Interviewer: The target is a DUF1488 domain-containing protein from Shewanella, with this sequence: MNQNLIFGDDVTALESAVRFSAQQQGQVIQCLISFSSLTKLSSLLVTVNNAVTVFEQIRFDIEELAEKAIKDELFEDDGSILL

The starting antibody Fv, numbered sequentially along each chain, is: VH: EVQLQESGPSLVKPSQTLSLTCSVTGDPISLHLWSWIRKFPGNKLEYMGYIFPDGDTDYHPSLKSRISITRDTSKNQHYLQLSSVTTEDTATYYCANQNKEYWGEGTLVTVSA VL: DIVLTQSPATLSVTPGDSVSLSCRASQSVESVLHWYQQKSHESPRLLIKYASTRLSGIPSRFSGSGSGTDFTLSINSVETEDFGMYFCQQGLRVPLTFGGGTKLEIK

A model of the two together, with the target as the first chain:
Amino acid sequence: MNQNLIFGDDVTALESAVRFSAQQQGQVIQCLISFSSLTKLSSLLVTVNNAVTVFEQIRFDIEELAEKAIKDELFEDDGSILL
Amino acid sequence: EVQLQESGPSLVKPSQTLSLTCSVTGDPISLHLWSWIRKFPGNKLEYMGYIFPDGDTDYHPSLKSRISITRDTSKNQHYLQLSSVTTEDTATYYCANQNKEYWGEGTLVTVSA
Amino acid sequence: DIVLTQSPATLSVTPGDSVSLSCRASQSVESVLHWYQQKSHESPRLLIKYASTRLSGIPSRFSGSGSGTDFTLSINSVETEDFGMYFCQQGLRVPLTFGGGTKLEIK
């Protein structure tokens, strides 16, 4: 049970979400946070043009949410985390 | 060419629910961010809320307790519901797309006894 | 909420005049400020996005400038088709807000 999560630098804006990754015990977990969720968390209207900037501004809050979702085993059918 | 058309009752009584439909042609609604905007007498415009491509919503805080924006992607329509209306909700209601490049024609809704 | 204050409320001009419309934000909206035109009995029409980017099909006599809290829409040599309402709108922070409008009318 080595449960430390490491979040990578691979933050990428998609059409309606930001994709990032976590590692747990060498396994890569793909994470997505929707522009809607980013908007609600940041109070900034998130679009493809500002999504990565907004993500980085509130990165620690997003990683905390992802860690909780992983701990609670809230994986999608494809093994990803959707926030 | 994208076209938007609002429809619904033009007269609603106080305390009732205002229900409007935005019908979209020319683009699938699931590809864009759509919003509802209203214009009060006196030319004041108010953003009411919007629906993201994934179907999630965000609402103006003053309206959160009585607004609902939903959609039916198979009919290519968005819906606005505003409950417990008062005469202060009298306005022209518009739907619009993500860059506000396409606006519907607007529909005047009067709230009166 | 970010308040957008437009001035003047009404601007009376003769076709051919050049005008500037002001929009001031209560806090910085960076460059996420958009300008709309609304003529009588028509829906709003987006003219300028992101403070200075003119949409395709908008005449070159329209231009926008500013950042932060102070923004200007300029119309060089007003034409008769330009009369109507002009609104600014900030798109940075929810809730999104509009200014109160400037009415451009014929003198």

Designer: All structures and binding outcomes here come from a prediction model, and none is an experimental measurement.

Interviewer: What happens with VH proline 53 to glycine, aspartate 54 to serine and threonine 57 to glutamine?

Designer: Predicted affinity decreases sharply, so the starting design remains the reference. There, VH Pro53 rests on target Ser16, Asp54 grazes target Ser34, and Thr57 makes a backbone hydrogen bond to target Lys40. The mutant cannot be placed reliably. Trading rigid proline for flexible glycine may loosen CDR-H2, though any of the changes could be responsible.

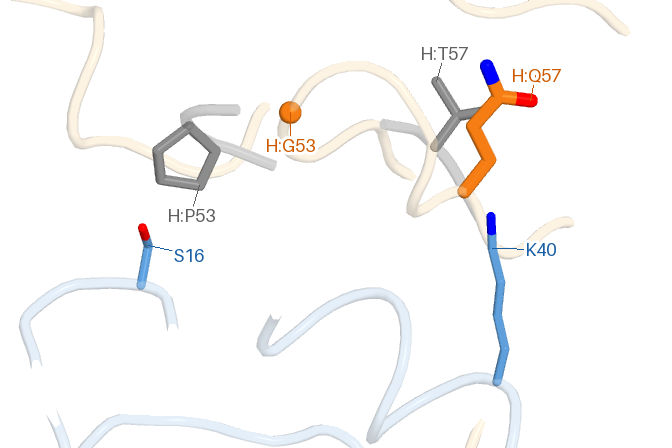
VH threonine 57 to glutamine and proline 53 to glycine, overlaid on the reference pose near target Ser16 and Lys40, with old side chains gray, new ones orange and target residues blue. Dashes in these pictures mark polar contacts in a single prediction; the text goes by what most predictions agree on, which may be fewer bonds.

Interviewer: And VH proline 53 to tyrosine with lysine 100 to glycine?

Designer: Predicted affinity increases, and this mutant becomes the reference. VH Tyr53 keeps the contact with target Ser16 and also reaches target Phe35, a plausible partner for an aromatic ring. VH position 100, in CDR-H3, has no lasting target contact either way, but could contribute through loop shape.

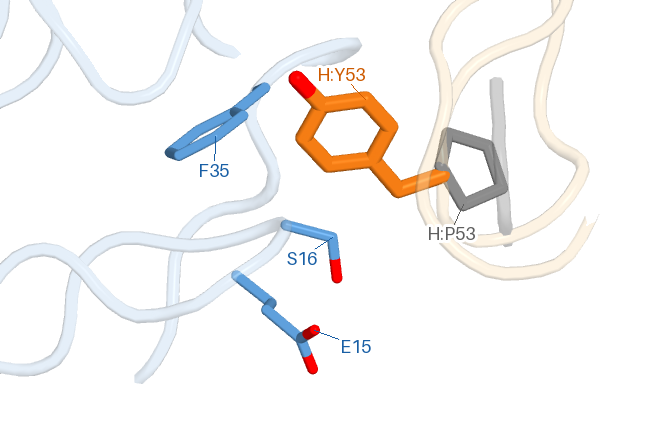
VH proline 53 to tyrosine, with target Glu15, Ser16 and Phe35.

Interviewer: What about VH leucine 31 to glutamate and aspartate 54 to glutamate?

Designer: Predicted affinity is essentially unchanged, and neither change is kept. VH Asp54 only brushes target Ser16 and Ser34, whereas the longer glutamate forms a hydrogen bond with target Ser36. VH position 31, in CDR-H1, makes no consistent contact. A new hydrogen bond need not pay off, perhaps because its partners must give up water.

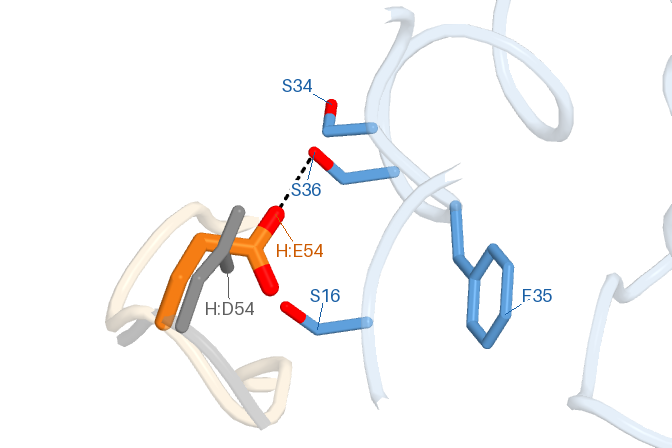
VH aspartate 54 to glutamate, with target Ser16, Ser34, Phe35 and Ser36.

Interviewer: How does VH leucine 31 to tryptophan fare with VL leucine 96 to valine?

Designer: It decreases predicted affinity, so the reference stands. VL Leu96, in CDR-L3, sits against target Leu45, which the shorter valine hardly reaches. VH Trp31 finds no stable contact, although VH Tyr53 picks up target Val48. Poorer hydrophobic packing around target Leu45 is a likely cost.

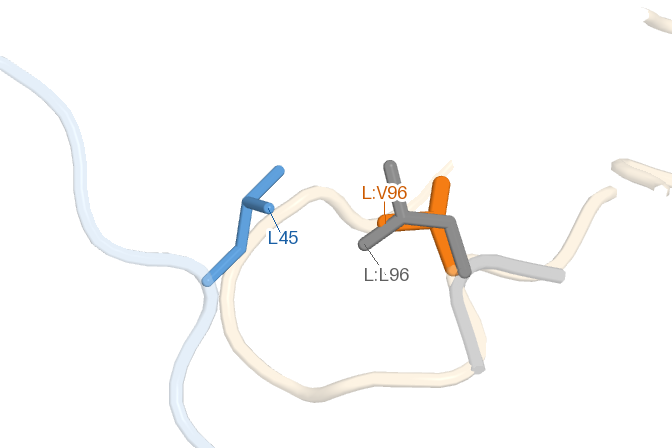
VL leucine 96 to valine, with target Leu45.

Interviewer: Take VH phenylalanine 52 to leucine, VH tyrosine 53 to valine and VL leucine 96 to glycine.

Designer: A large decrease in predicted affinity follows, with no dependable pose, and the mutant is dropped. In the reference, VH Phe52 lies against target Phe35, Ser36, Thr39 and Leu45, VH Tyr53 against target Ser16 and Phe35, and VL Leu96 against target Leu45. Shrinking them together probably removes too much packing surface.

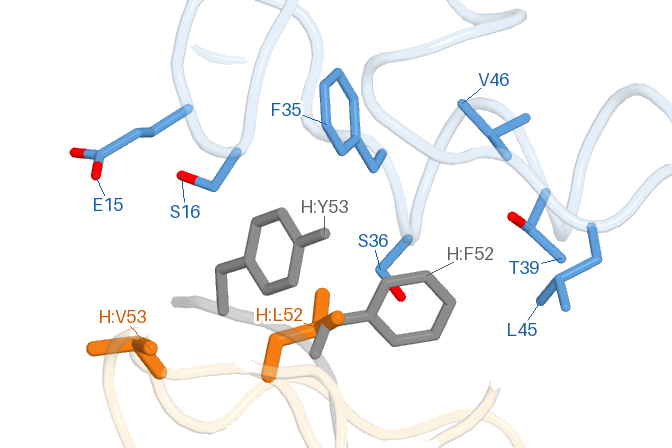
VH phenylalanine 52 to leucine and tyrosine 53 to valine, overlaid on the reference pose near target Ser16, Phe35, Ser36, Thr39 and Leu45.

Interviewer: And VH phenylalanine 52 to proline with aspartate 58 to asparagine?

Designer: Predicted affinity decreases steeply, leaving the reference in place. The mutant's position on the target is uncertain. Proline lacks the broad ring of VH Phe52 and constrains the backbone. VH Asp58 only skims target Thr39 and Lys40, but losing its charge near that lysine may also matter.

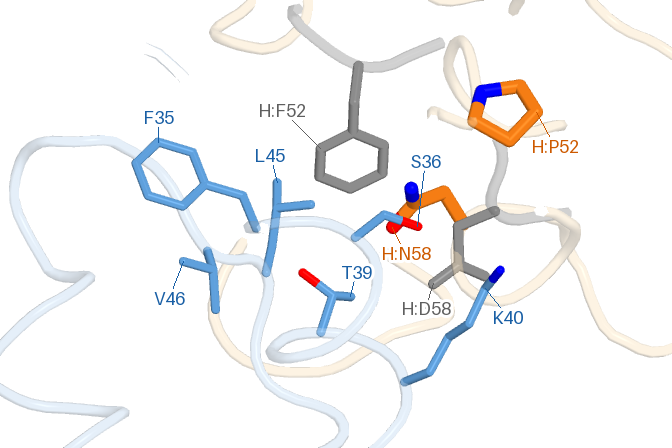
VH phenylalanine 52 to proline and aspartate 58 to asparagine, overlaid on the reference pose near target Phe35, Ser36, Thr39 and Lys40.

Interviewer: What comes of VH glutamine 98 to isoleucine and VL leucine 92 to histidine?

Designer: Predicted affinity increases, and both changes enter the reference. The contact partners stay the same: VH position 98 touches target Leu45, while VL position 92 leans on target Leu44 and hydrogen-bonds to Leu45, backbone to backbone. Isoleucine may suit a leucine neighbor better than polar glutamine does, but its share cannot be separated from histidine's.

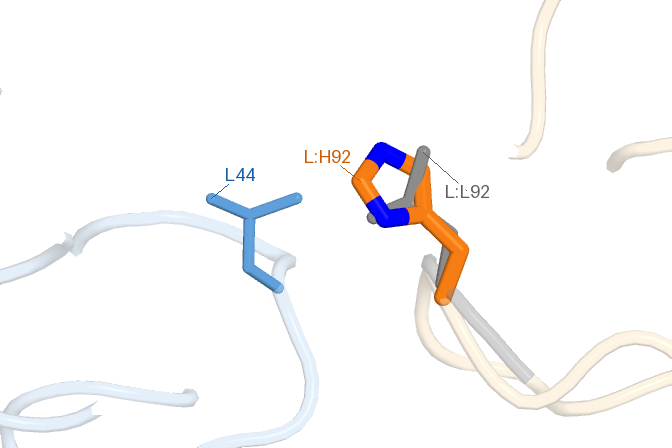
VL leucine 92 to histidine, with target Leu44.

Interviewer: What about VH phenylalanine 52 to histidine and VL leucine 96 to glutamine?

Designer: Predicted affinity decreases markedly, so neither is adopted. VH His52 retains target Ser36 but loses Phe35 and Thr39. VL Gln96 still meets target Leu45, and VH Tyr50 now does too. Both changes put polar groups where hydrophobic ones sat, which probably suits this surface less well.

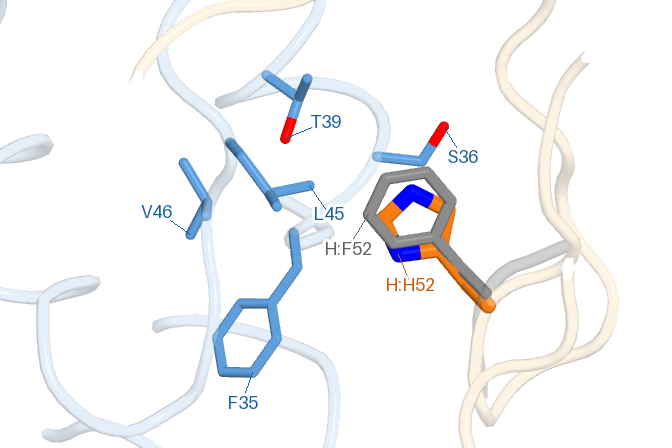
VH phenylalanine 52 to histidine, with target Phe35, Ser36, Thr39 and Leu45.

Interviewer: And VH phenylalanine 52 to tryptophan with threonine 57 to phenylalanine?

Designer: This mutant decreases predicted affinity and is set aside. VH Trp52 keeps target Phe35, Ser36 and Thr39 and adds Leu45, while VH Ile98 loses that same leucine. The larger ring may simply displace an existing contact. VH Phe57 preserves the backbone hydrogen bond to target Lys40, so that bond does not require threonine.

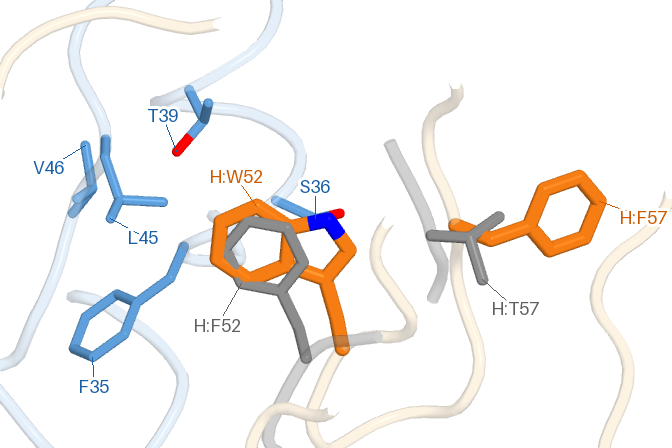
VH phenylalanine 52 to tryptophan and threonine 57 to phenylalanine, with target Phe35, Ser36, Thr39 and Leu45.

Interviewer: How about VH phenylalanine 52 to leucine and aspartate 56 to glutamate?

Designer: The decrease in predicted affinity is large, and the reference holds. VH Leu52 touches only target Ser36, giving up Phe35 and Thr39. VH Glu56 maintains the salt bridge to target Lys40 and still rests on Ser36, but loses aspartate's hydrogen bond to that serine. VH Asp54 bonds to it instead, apparently without making up for the losses.

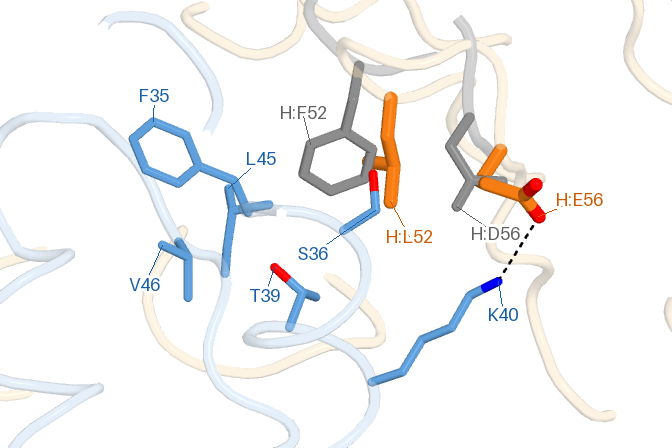
VH phenylalanine 52 to leucine and aspartate 56 to glutamate, with target Phe35, Ser36, Thr39 and Lys40.

Interviewer: What if VH phenylalanine 52 to leucine comes with isoleucine 98 to tyrosine?

Designer: Predicted affinity decreases heavily, and both are discarded. No trustworthy pose emerges, so new contacts cannot be read. Leucine removes the VH ring facing target Phe35, Ser36 and Thr39, and tyrosine may be too bulky where VH Ile98 meets target Leu45.

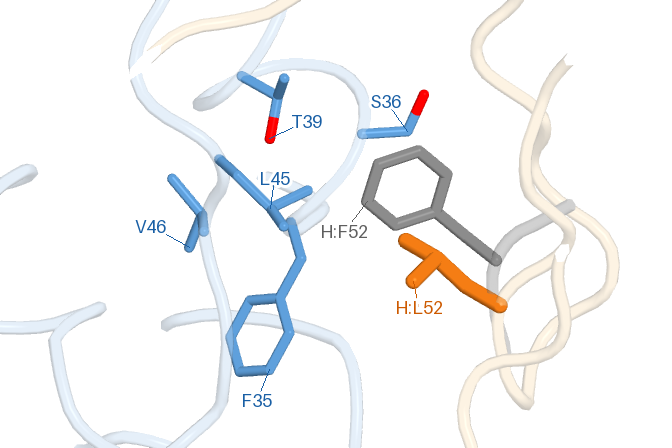
VH phenylalanine 52 to leucine, with target Phe35, Ser36, Thr39 and Leu45.

Interviewer: And VH phenylalanine 52 to serine with aspartate 56 to asparagine?

Designer: Predicted affinity decreases, so the reference is retained. VH Ser52 exchanges the ring's packing for a hydrogen bond to target Ser36. Neutral VH Asn56 still touches that serine, but loses its hydrogen bond and the salt bridge to target Lys40. VH Tyr53 leaves target Phe35, and VH Tyr50 gains target Leu45. The decrease is milder than in the Leu52 mutants, so side-chain size alone seems insufficient to explain this position.

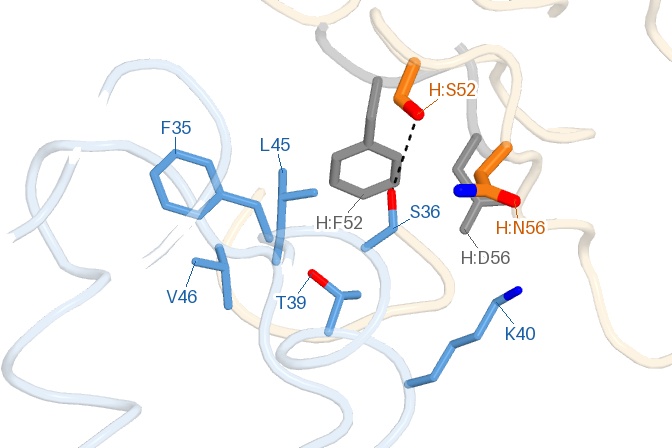
VH phenylalanine 52 to serine and aspartate 56 to asparagine, with target Phe35, Ser36, Thr39 and Lys40.

Interviewer: What do VL arginine 93 to leucine and leucine 96 to tyrosine do?

Designer: They greatly decrease predicted affinity and are not kept. In the reference, VL Arg93 lies against target Leu44 and VL Leu96 against target Leu45, whereas the mutant has no convincing placement. Tyrosine could crowd Leu45, and losing arginine's long, charged side chain could also disturb the fit.

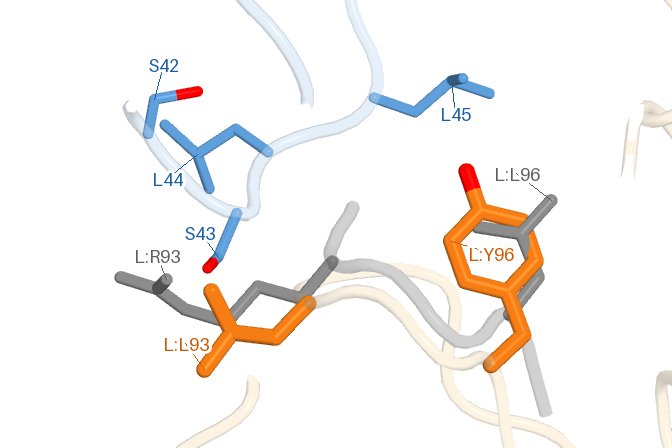
VL arginine 93 to leucine and leucine 96 to tyrosine, with target Ser42, Ser43, Leu44 and Leu45.

Interviewer: Consider VH leucine 33 to glycine with VL valine 94 to alanine.

Designer: Predicted affinity decreases drastically, the pose becomes unreliable, and the reference stays. VL Val94 nestles against target Thr39, Ser43 and Leu45, with a hydrogen bond between its backbone and that of Ser43. Alanine could make that bond but would fill less space. VH Leu33 only grazes target Leu45 and Val46, though glycine might unsettle CDR-H1.

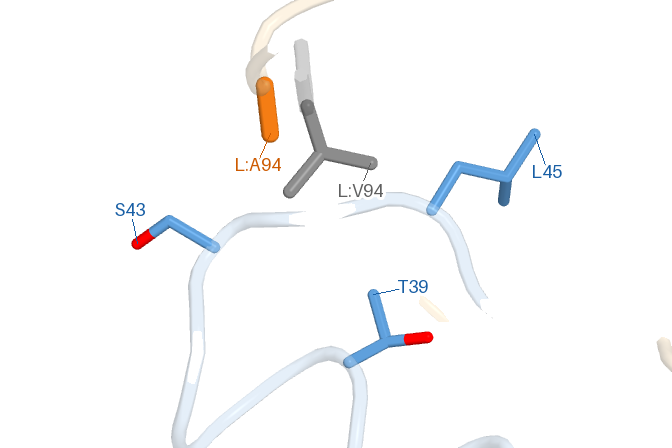
VL valine 94 to alanine, overlaid on the reference pose near target Thr39, Ser43 and Leu45.

Interviewer: And VH glycine 100 to alanine with glutamate 101 to aspartate?

Designer: There is a large decrease in predicted affinity, so neither carries forward. Neither position steadily touches the target before or after, and contacts do not explain the result. An altered CDR-H3 shape is one possibility.

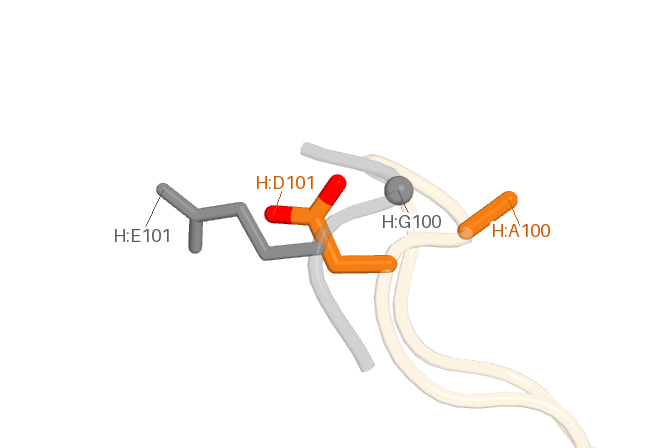
VH glycine 100 to alanine and glutamate 101 to aspartate, with no target residue close enough to draw.

Interviewer: What about VH isoleucine 29 to valine, leucine 33 to aspartate and tyrosine 53 to isoleucine?

Designer: Predicted affinity increases, making this the reference. None of the new residues holds a steady contact: VH position 33 loses its light touch on target Leu45 and Val46, and position 53 leaves target Phe35. Nearby, VH Asp54 gains hydrogen bonds to target Ser34 and Ser36, while VH Phe52 loses target Phe35 and Thr39, and VH Asp56 loses its hydrogen bond to Ser36. CDR-H2 may be settling into a more favorable polar arrangement, but no single change can be credited.

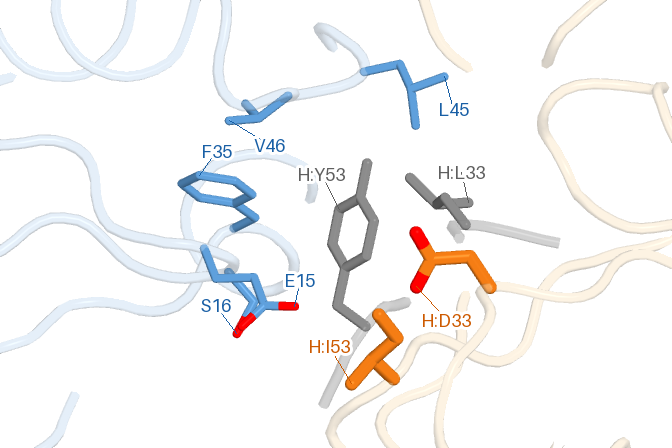
VH tyrosine 53 to isoleucine and leucine 33 to aspartate, with target Ser16, Phe35, Leu45 and Val46.

Interviewer: How do VH aspartate 54 to threonine and VL histidine 92 to valine fare?

Designer: Predicted affinity decreases strongly, and the reference is unchanged. VH Thr54 bonds to target Ser36 but no longer to Ser34. VL Val92 keeps the backbone bond to target Leu45 but loses the packing on Leu44. VH Asp56 also swaps its salt bridge with target Lys40 for a hydrogen bond to Ser36. Both chains' losses may contribute.

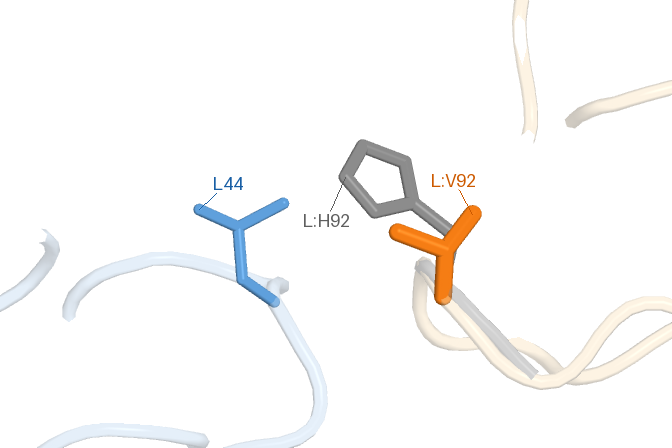
VL histidine 92 to valine, with target Leu44.

Interviewer: And VH phenylalanine 52 to methionine with aspartate 54 to lysine?

Designer: Predicted affinity decreases by a wide margin, so this mutant is passed over. VH Met52 still touches target Ser36, but VH Lys54 abandons the hydrogen bonds to target Ser34 and Ser36 and rests on Ser16. The salt bridge from VH Asp56 to target Lys40 disappears, although VH Ile98 gains target Leu45. Reversing the charge plausibly disrupts this polar network.

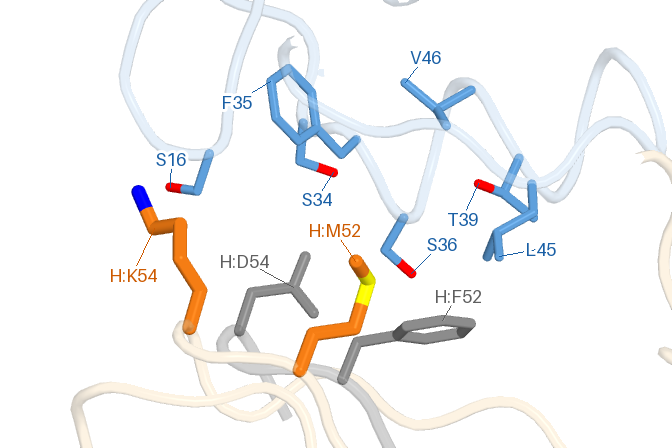
VH phenylalanine 52 to methionine and aspartate 54 to lysine, with target Ser16, Ser34, Phe35 and Ser36.

Interviewer: Which design comes out best overall?

Designer: The current reference, whose predicted affinity is far above the start's and whose modelled interface is confident. It carries VH Val29, Asp33, Ile53, Ile98 and Gly100, plus VL His92. Its sequence is: VH: EVQLQESGPSLVKPSQTLSLTCSVTGDPVSLHDWSWIRKFPGNKLEYMGYIFIDGDTDYHPSLKSRISITRDTSKNQHYLQLSSVTTEDTATYYCANINGEYWGEGTLVTVSA VL: DIVLTQSPATLSVTPGDSVSLSCRASQSVESVLHWYQQKSHESPRLLIKYASTRLSGIPSRFSGSGSGTDFTLSINSVETEDFGMYFCQQGHRVPLTFGGGTKLEIK

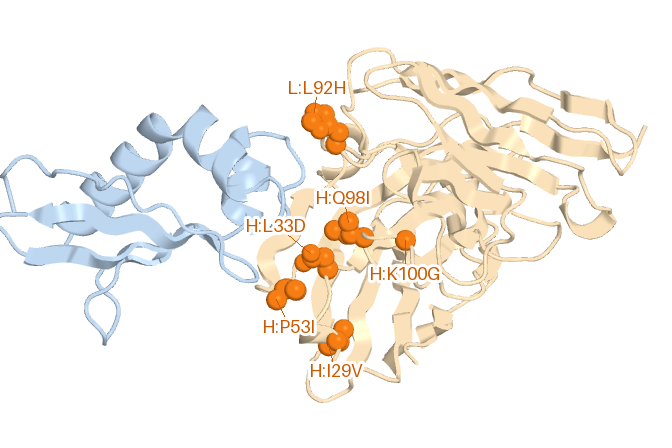
The whole final complex, with the target pale blue, the binder pale orange and side chains that differ from the start as orange spheres.

Interviewer: What does this target want from a binder?

Designer: The predictions favor a polar grip from CDR-H2. VH Asp54 hydrogen-bonds to target Ser34 and Ser36, VH Asp56 pairs with target Lys40, and VH Thr57 adds a backbone bond to that lysine. Acidic side chains are favored at 54 and 56, and phenylalanine at VH 52, against target Ser36. Every mutant replacing that phenylalanine decreases predicted affinity, though always alongside other changes.

They also favor close packing by CDR-L3 along the target's Ser43 to Leu45 loop. VL His92 covers target Leu44, Arg93 meets Ser43, Val94 fits against Thr39 and Ser43, and Leu96 supplies a medium-sized hydrophobic partner for Leu45. The backbones of VL 92 and 94 bond to target Leu45 and Ser43, respectively.

The predictions argue against smaller, bulkier or polar residues at VL 96, trimming VL Val94, and removing the CDR-H2 acids. They also favor leaving VH Gly100 and Glu101 in place, even without direct contacts. Because the changes come in groups, these preferences remain inferences.